Side-chain swaps in a minibinder against endoribonuclease Nob1

The target is endoribonuclease Nob1 from Thermoprotei.

Target sequence: MCESKVPVLDTAALITKIILQIPTKQYTVAEVLDEVRDEESRKALRIALETGKLSIVKPSEESLKKVREVARKIGELANLSKTDLAVAALALDFKNRGLEPVIYTDDYSLQNLAKSLGITFHPIRTRGIARKRKYMVYCPACGYVASSENEKICPRCGHRLSRKPIS

Starting binder sequence: QNKSYFSDEQYGELFAYIYLEPPKFARKMIRLGFMTKKQLRKIKRIGKLLMNGEDDLVSDDDYDEAARIFKAYLRSLN

Structure prediction before any mutation:
Amino acid sequence: MCESKVPVLDTAALITKIILQIPTKQYTVAEVLDEVRDEESRKALRIALETGKLSIVKPSEESLKKVREVARKIGELANLSKTDLAVAALALDFKNRGLEPVIYTDDYSLQNLAKSLGITFHPIRTRGIARKRKYMVYCPACGYVASSENEKICPRCGHRLSRKPIS
Amino acid sequence: QNKSYFSDEQYGELFAYIYLEPPKFARKMIRLGFMTKKQLRKIKRIGKLLMNGEDDLVSDDDYDEAARIFKAYLRSLN
């Protein structure tokens, strides 16, 4: 059931709300730390690891070799980063152990690689369109009420717009 | 050092959702003086809303406050 599924996250998945709602332990690769360059964000990531909800695991060299081989065969090797290959290899390790890995990514080349490896993937794009319809965007300085959520600056006074829920 | 990988909204979400739902980190933050119990209650409400998929009920000011508290702690670390 849900306990047999093993989420494996690329770097972009770490910054989305939908992944944070997954109740099970999640896994990623050390190469993610190389992509998060500023010290403040790196400290935040390390604290997230301390909570135990996210673990860094090194993929096996055997799975790395296999993943590169398949990526080359399908013509995607040049389109995949070192991190993408490590994510796929870690997922392959989980599959080879009899688990059900799920790679969370919007990267088309990584999705194609996952398909070729027989590994499930899940897009990480935004959901919850109906949720955004339940709040208003307004100017706290002058009281202007925006007609769309795309407005960022008040056209009347130039103040930054704010959101609040509609009850 | 120039660009933060996480936005202020993302810092607020990470803090409220990942870190404070398991409470051991929240107790550390209070013990070290980075937030009050009142602030903790507000941030835990954010986490519950996010967990239930009700993130549209979280105001920008709530995210900003959560992010500010968390980033102050991060800056205290070497």
């Amino acid at each position: 059931m849900c306990e047999s599924k093993v989420p494996v996250l690329d770097t972009a998945a770490l910054i989305t709300k939908i992944i944070l709602q997954i109740p099970t332990k999640q896994y990623t690769v050390a190469e993610v730390l190389d992509e998060v360059r500023d010290e403040e964000s790196r400290k935040a990531l390390r604290i997230a690891l301390e909570t135990g909800k996210l673990s860094i695991v090194k993929p096996s060299e055997e799975s790395l070799k296999k993943v590169r081989e398949v990526a080359r065969k399908i013509g995607e090797l040049a389109n995949l980063s070192k991190t993408d290959l490590a994510v796929a290899a870690l997922a392959l390790d989980f599959k080879n152990r009899g688990l059900e890995p799920v790679i969370y990514t919007d990267d088309y080349s990584l999705q194609n690689l996952a398909k070729s490896l027989g590994i499930t993937f899940h897009p990480i794009r935004t959901r919850g369109i109906a949720r955004k319809r339940k709040y208003m965007v307004y100017c706290p300085a002058c009281g202007y009420v925006a007609s769309s959520e795309n407005e960022k600056i008040c056209p009347r006074c130039g103040h930054r717009l704010s959101r609040k829920p509609i009850s | 050092q120039n660009k933060s990988y996480f936005s202020d909204e993302q810092y607020g979400e990470l803090f409220a959702y990942i870190y404070l739902e398991p409470p051991k980190f929240a107790r550390k933050m209070i013990r070290l003086g980075f937030m009050t119990k009142k602030q903790l209650r507000k941030i835990k409400r954010i986490g519950k809303l996010l967990m239930n998929g009700e993130d549209d009920l979280v105001s920008d000011d709530d995210y900003d406050e959560a992010a500010r508290i968390f980033k102050a702690y991060l800056r205290s670390l070497n």

All structures and effects on binding described here come from computation, not from experiment.

(1) The binder with E13Q and K71Y is a weaker predicted hit than the starting design. The swaps remove a negative charge from its helix 1 and replace a lysine in its helix 4 with an aromatic ring. Neither design can be placed reliably on the target, so contacts cannot explain the decline.

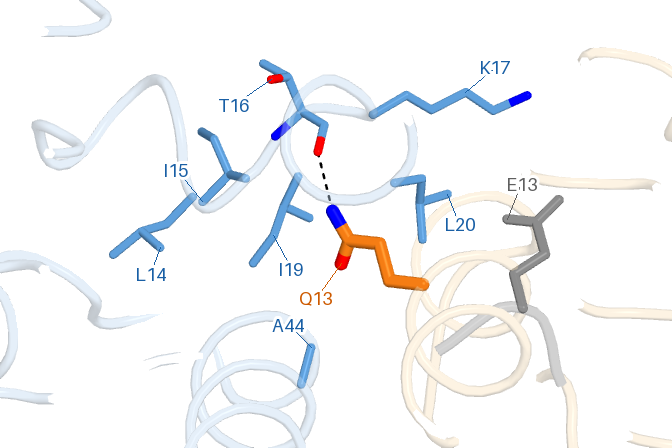
E13Q near target Ile15, Lys17 and Leu20, with the old binder laid onto the new pose; in close-ups the old side chain is gray, the new one orange and target residues blue. Only one of the repeated predictions is pictured each time, with dashes for its possible hydrogen bonds; the description keeps to bonds found in a majority of the models.

(2) With E9Y, E54H, D56V and L57E, predicted binding goes down. Binder position 9 lies in helix 1 and the others in a loop, and together the swaps make the binder less acidic. Its position on the target remains uncertain, and the starting design is retained.

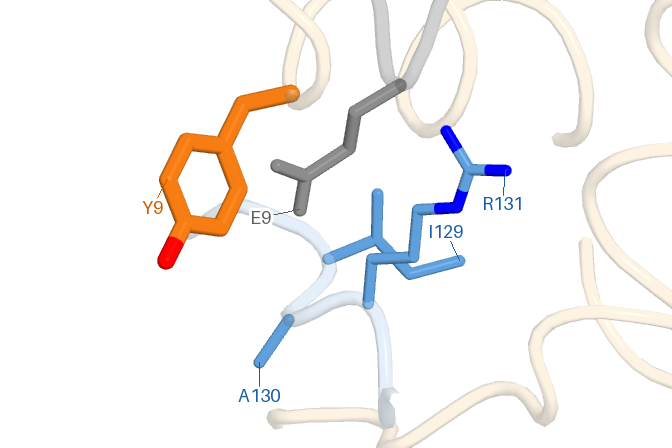
E9Y near target Ile129, Ala130 and Arg131, with the old binder laid onto the new pose.

(3) After F6T, Y19V, D60L and L74Y, the modelled interface is plausibly less stable. The binder loses aromatic rings at loop position 6 and in helix 1, while helix 4 loses a charge and gains a ring. There is no dependable structure from which to single out a cause, and the swaps are dropped.

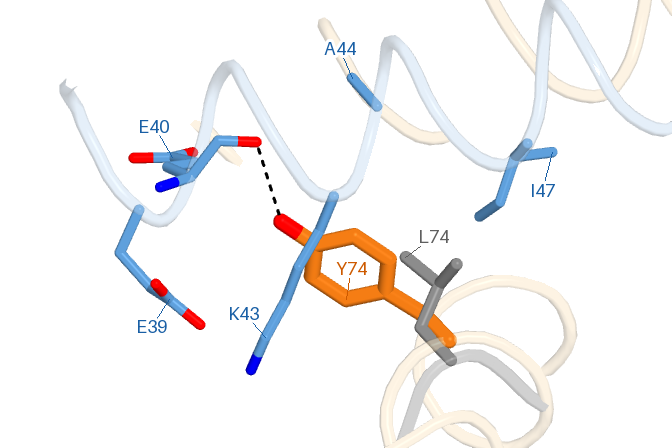
L74Y near target Glu40, Lys43, Ala44 and Ile47, with the old binder laid onto the new pose.

(4) Upon L14Q and F25L, the complex is predicted to form about as readily as before. One swap makes a site in binder helix 1 polar, and the other shrinks a hydrophobic side chain in helix 2. With no settled binding mode, this says little about either position, and the starting design stays.

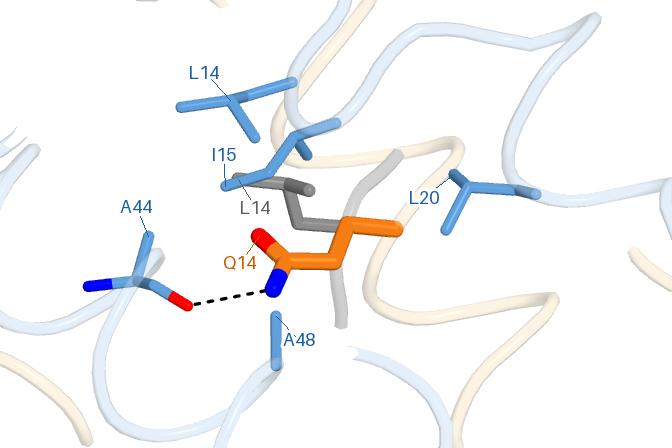
L14Q in the binder, with target Ile15, Leu20, Ala44 and Ala48.

(5) The variant with F6L and K71I is computed to be a weaker hit than the best design so far. Branched aliphatic side chains replace the binder's loop phenylalanine and a helix 4 lysine. No trustworthy contacts are available to account for the result, and neither swap is kept.

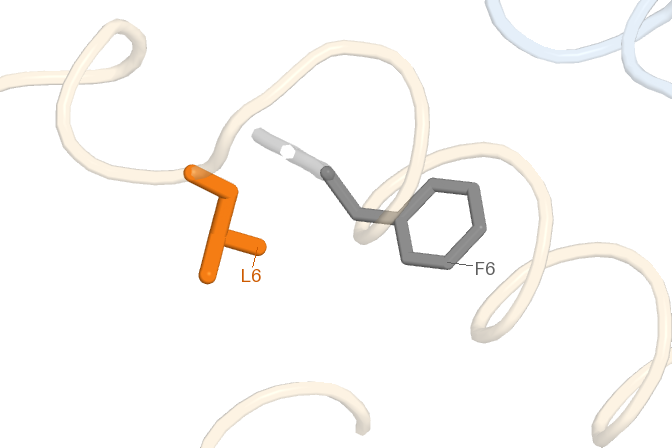
F6L, with the old binder laid onto the new pose and no target residue close enough to draw.

(6) With D56V and L57M, predicted binding stays roughly put. A binder loop trades an acid for a small hydrophobic residue, and the adjacent leucine for a more flexible methionine. The placement is still unresolved, and the starting design remains the best design so far.

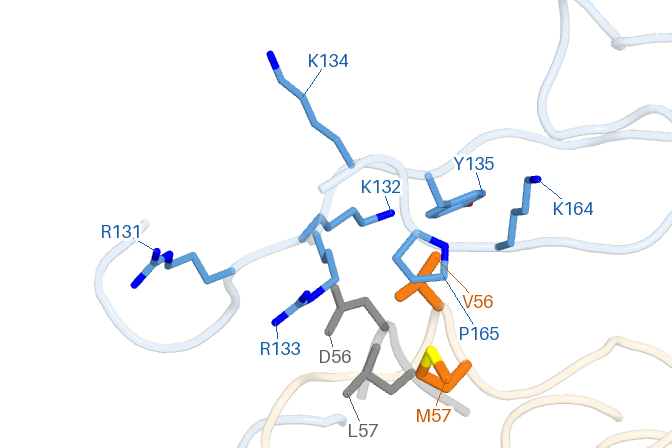
D56V and L57M, with target Arg131, Arg133, Tyr135 and Pro165.

(7) After N2P and E13Y, the modelled interface is plausibly more stable, and both swaps are carried forward. The binder now takes a defined position, with its Tyr13 in helix 1 resting against target Lys17 and Leu20. An aromatic ring can cover a leucine and the hydrocarbon stem of a lysine more fully than glutamate can. Binder Pro2 makes no lasting target contact but may stiffen its loop, so the gain belongs to the pair.

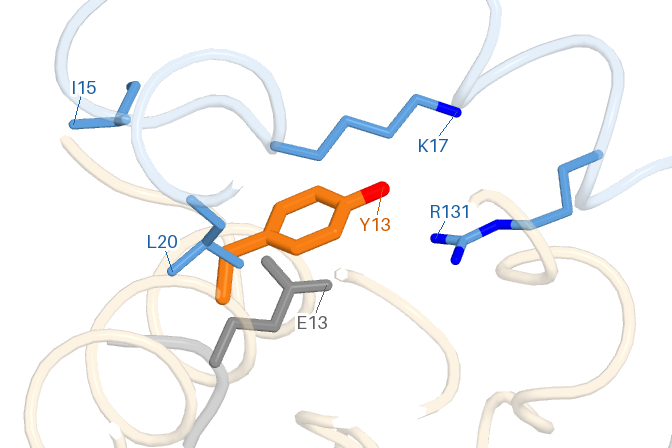
E13Y, with target Ile15, Lys17, Leu20 and Arg131.

(8) Upon Y5W and L74F, the complex is predicted to form far less readily. In the best design so far, binder loop residue Tyr5 lies against target Thr11 and Val36 and makes backbone hydrogen bonds with Asp38 and Ser41. Binder Leu74, in helix 4, fits against target Glu40, Lys43 and Ala44, with a backbone hydrogen bond to Lys43. Both replacements are bulkier and may crowd these sites, but the variant has no reliable placement to confirm this. It is discarded.

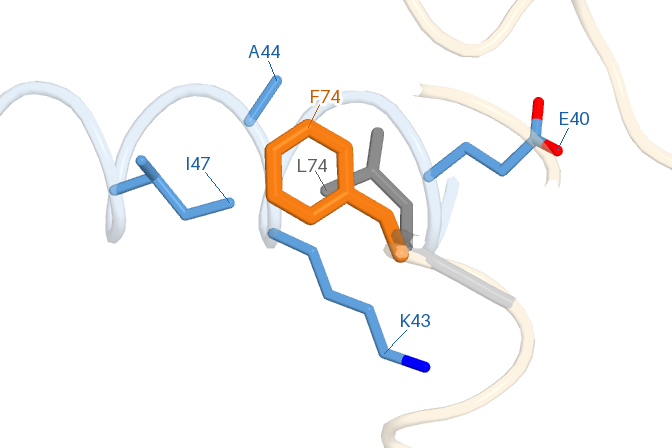
L74F near target Glu40, Lys43, Ala44 and Ile47, with the variant laid onto the earlier design's pose.

(9) The binder with F6G and E21F is a weaker predicted hit and is set aside. Before the swaps, its Phe6 nestles among target Ile15, Ser41, Ala44 and Leu45, whereas its Glu21 in helix 1 only grazes target Lys53. Afterwards the binding mode is uncertain. Glycine removes the ring from a largely hydrophobic patch and probably loosens the loop, although a cost from E21F cannot be excluded.

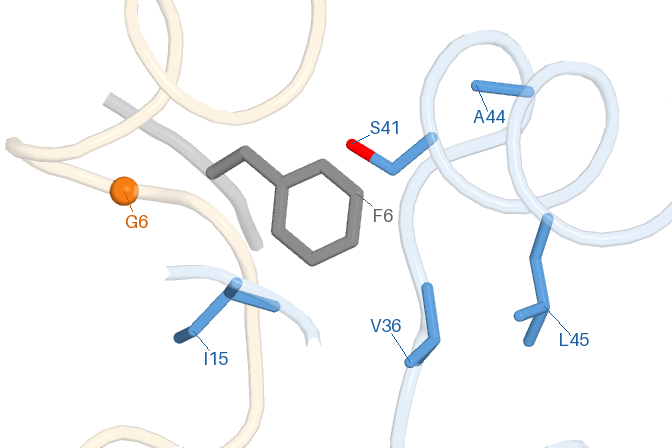
F6G, with target Ile15, Val36, Ser41, Ala44 and Leu45.

(10) With S4V, Y17Q, S59Y and L77N, predicted binding goes down sharply. Beforehand, binder Tyr17 in helix 1 leans on target Leu20 and Lys53, and binder loop residue Leu77 meets target Lys43 through packing and a backbone hydrogen bond. The binder's loop serines contribute little, since Ser4 just brushes the target and Ser59 has no persistent contact. Polar amides at 17 and 77 may sacrifice useful nonpolar packing, but the effects cannot be separated. The variant cannot be placed with confidence and is dropped.

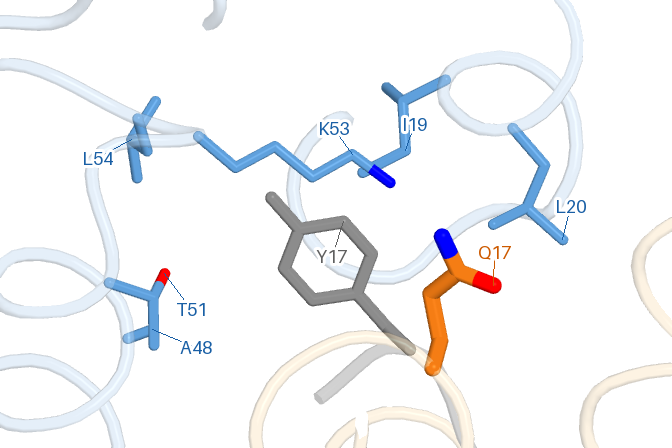
Y17Q, with target Ile19, Leu20, Ala48, Lys53 and Leu54.

(11) After Y5L, Y11E, L57I and K71Y, the modelled interface is plausibly far less stable, and none of the swaps is kept. Binder Tyr11, in helix 1, originally sits against target Glu40, Ser41 and Ala44 and hydrogen-bonds to Ser41. Glutamate there would lose the ring and bring a like charge near target Glu40, just as K71Y removes a positive charge touching that same residue. Binder Tyr5 also loses its ring, while binder Leu57 has no steady contact to lose. These explanations are tentative because the variant's placement is unresolved.

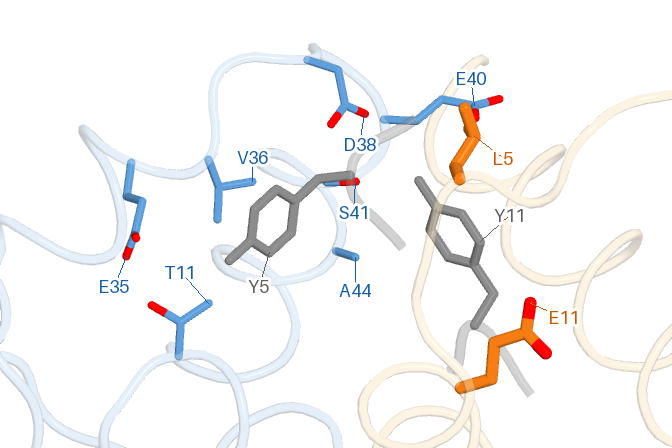
Y5L and Y11E near target Val36, Asp38, Glu40 and Ser41, with the variant laid onto the earlier design's pose.

(12) Upon F25W and F70Y, the complex is expected to form far less readily. In the best design so far, binder Phe25 in helix 2 touches target Ile47, and binder Phe70 in helix 4 touches target Ala44. Each swap adds bulk and a polar group against this nonpolar face of a target helix, which may lack room for them. The variant loses its defined binding mode and is discarded.

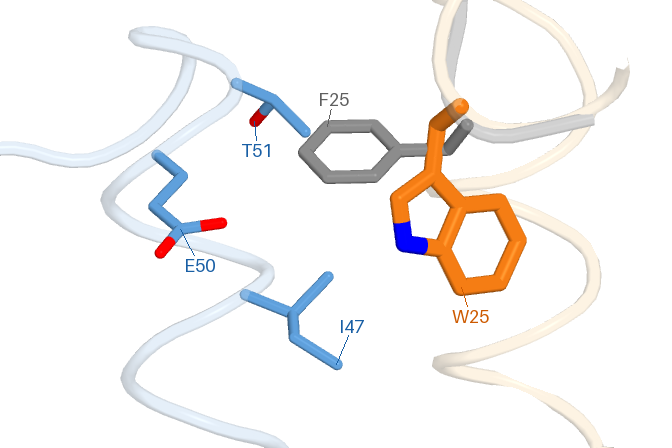
F25W near target Ile47, Glu50 and Thr51, with the variant laid onto the earlier design's pose.

(13) The binder with Y19L and D61E is a far stronger predicted hit and becomes the best design so far. In its helix 4, Asp61 has no stable contact, whereas Glu61 hydrogen-bonds to target Tyr138 and Ser162, presumably because the extra methylene brings the carboxylate within reach. Binder position 19, in helix 1, makes no steady contact as either residue, but an indirect contribution remains possible. Elsewhere, binder Pro2 and Leu14 pick up target Asp38 and Ala44, respectively, and binder Leu50 gains a backbone hydrogen bond to target Gln21. Binder Phe6 loses touch with target Leu45.

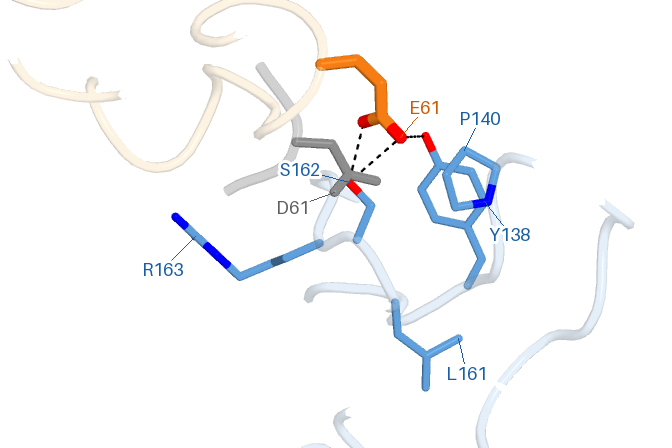
D61E, with target Tyr138, Pro140, Ser162 and Arg163.

(14) With Y17F, I18V, F25I and M51Q, predicted binding goes up, and all four swaps are kept. Binder Phe17 retains the tyrosine's contacts with target Ile19, Leu20 and Lys53 and adds Ala48 and Leu54, suggesting that a ring without a hydroxyl better suits this hydrophobic site. Binder Gln51, in helix 3, stays against target Leu20, and its amide adds a hydrogen bond to that residue's backbone. The binder's smaller Val18 still meets target Ile47, Ala48 and Thr51, and its Ile25 still meets Ile47. Among other shifts, binder Phe6 gains target Val36 and Leu45, while binder Gln10 loses a hydrogen bond to the backbone of target Ile15. No single swap can be credited.

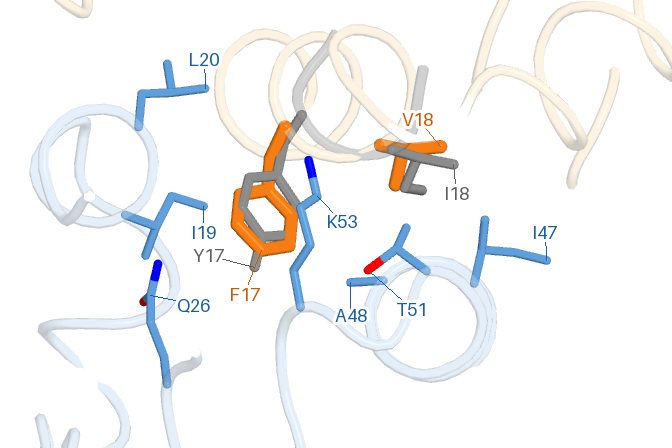
Y17F and I18V, with target Ile19, Leu20, Ile47, Ala48, Thr51 and Lys53.

(15) After P22S, the modelled interface is plausibly more stable, and the swap is carried forward. Both proline and serine touch target Thr51 from the loop after binder helix 1, so that contact alone does not explain the gain. Serine frees the backbone and may let the binder settle differently. Consistent with this, binder Glu21 gains packing against target Thr51 and Lys53, and binder Asp60 gains a hydrogen bond to the backbone of target Arg163. Binder Phe17 and Glu21 give up backbone hydrogen bonds to target Lys53.

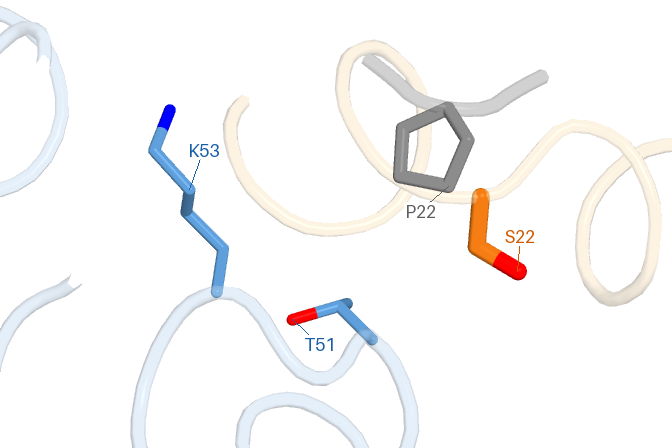
P22S, with target Thr51 and Lys53.

(16) Upon L74I, the complex is predicted to form about as readily, and leucine is retained. Binder Ile74 covers the same target residues, Glu40, Lys43 and Ala44, but the backbone hydrogen bonds from binder positions 74 and 77 to Lys43 disappear. Binder Tyr11 and Asp60 also lose packing against target Glu40 and Ser162, respectively, while binder Tyr73 gains target Ile47. The site appears to tolerate different branching in an aliphatic side chain of the same size.

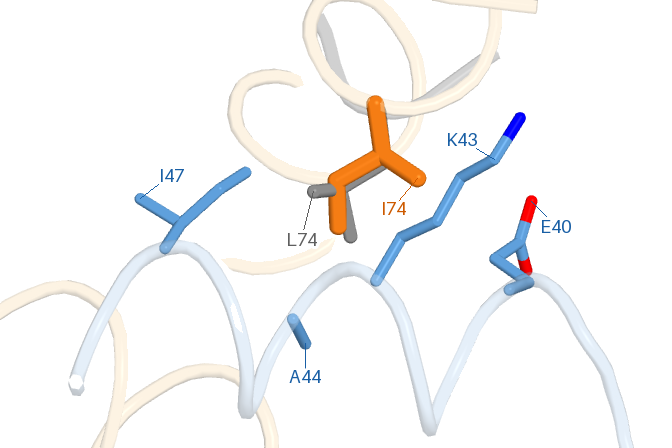
L74I, with target Glu40, Lys43, Ala44 and Ile47.

The best design overall is variant 15, which carries N2P, E13Y, Y17F, I18V, Y19L, P22S, F25I, M51Q and D61E. It is predicted to bind far better than the starting design, and its interface is modelled with confidence.

Final binder sequence: QPKSYFSDEQYGYLFAFVLLESPKIARKMIRLGFMTKKQLRKIKRIGKLLQNGEDDLVSDEDYDEAARIFKAYLRSLN

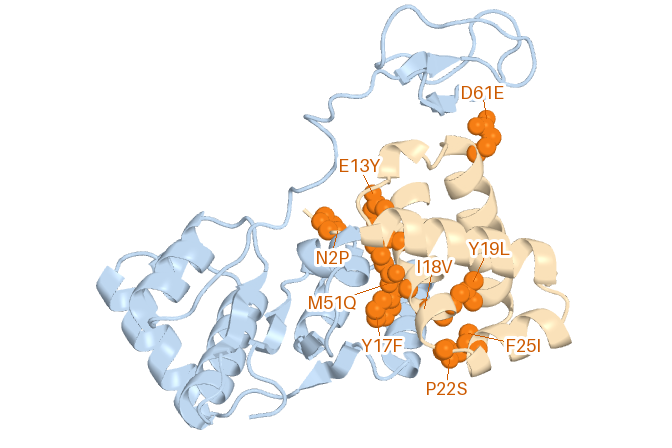
The whole final complex, with the target pale blue, the binder pale orange and side chains that differ from the start as orange spheres.

The predictions favor a binder that covers the target's hydrophobic surface from Ile15 to Leu20 and from Ala44 to Leu54. Aromatic rings serve at binder positions 6, 11, 13, 17 and 70, with Tyr11 also hydrogen-bonding to target Glu40 and Ser41. Aliphatic side chains fill in at binder positions 14, 18, 25, 74 and 77, and serine is preferred to proline at 22.

Around this core, the favored design has polar partners matched in reach and charge. Binder Gln51 bonds to the backbone of target Leu20, binder Glu61 to target Ser162, and binder Asp60 to the backbone of target Arg163. Binder Asp55, Asp56, Asp64 and Arg75 form salt bridges with target Lys17, Arg133, Arg160 and Glu40, respectively, although no variant isolates their value.

The changes to avoid are inferred from combined swaps. The predictions disfavor enlarging binder residues 5, 25, 70 and 74, removing the ring at 6, placing polar amides at 17 and 77, and introducing an acid at 11 or removing the lysine at 71 beside target Glu40.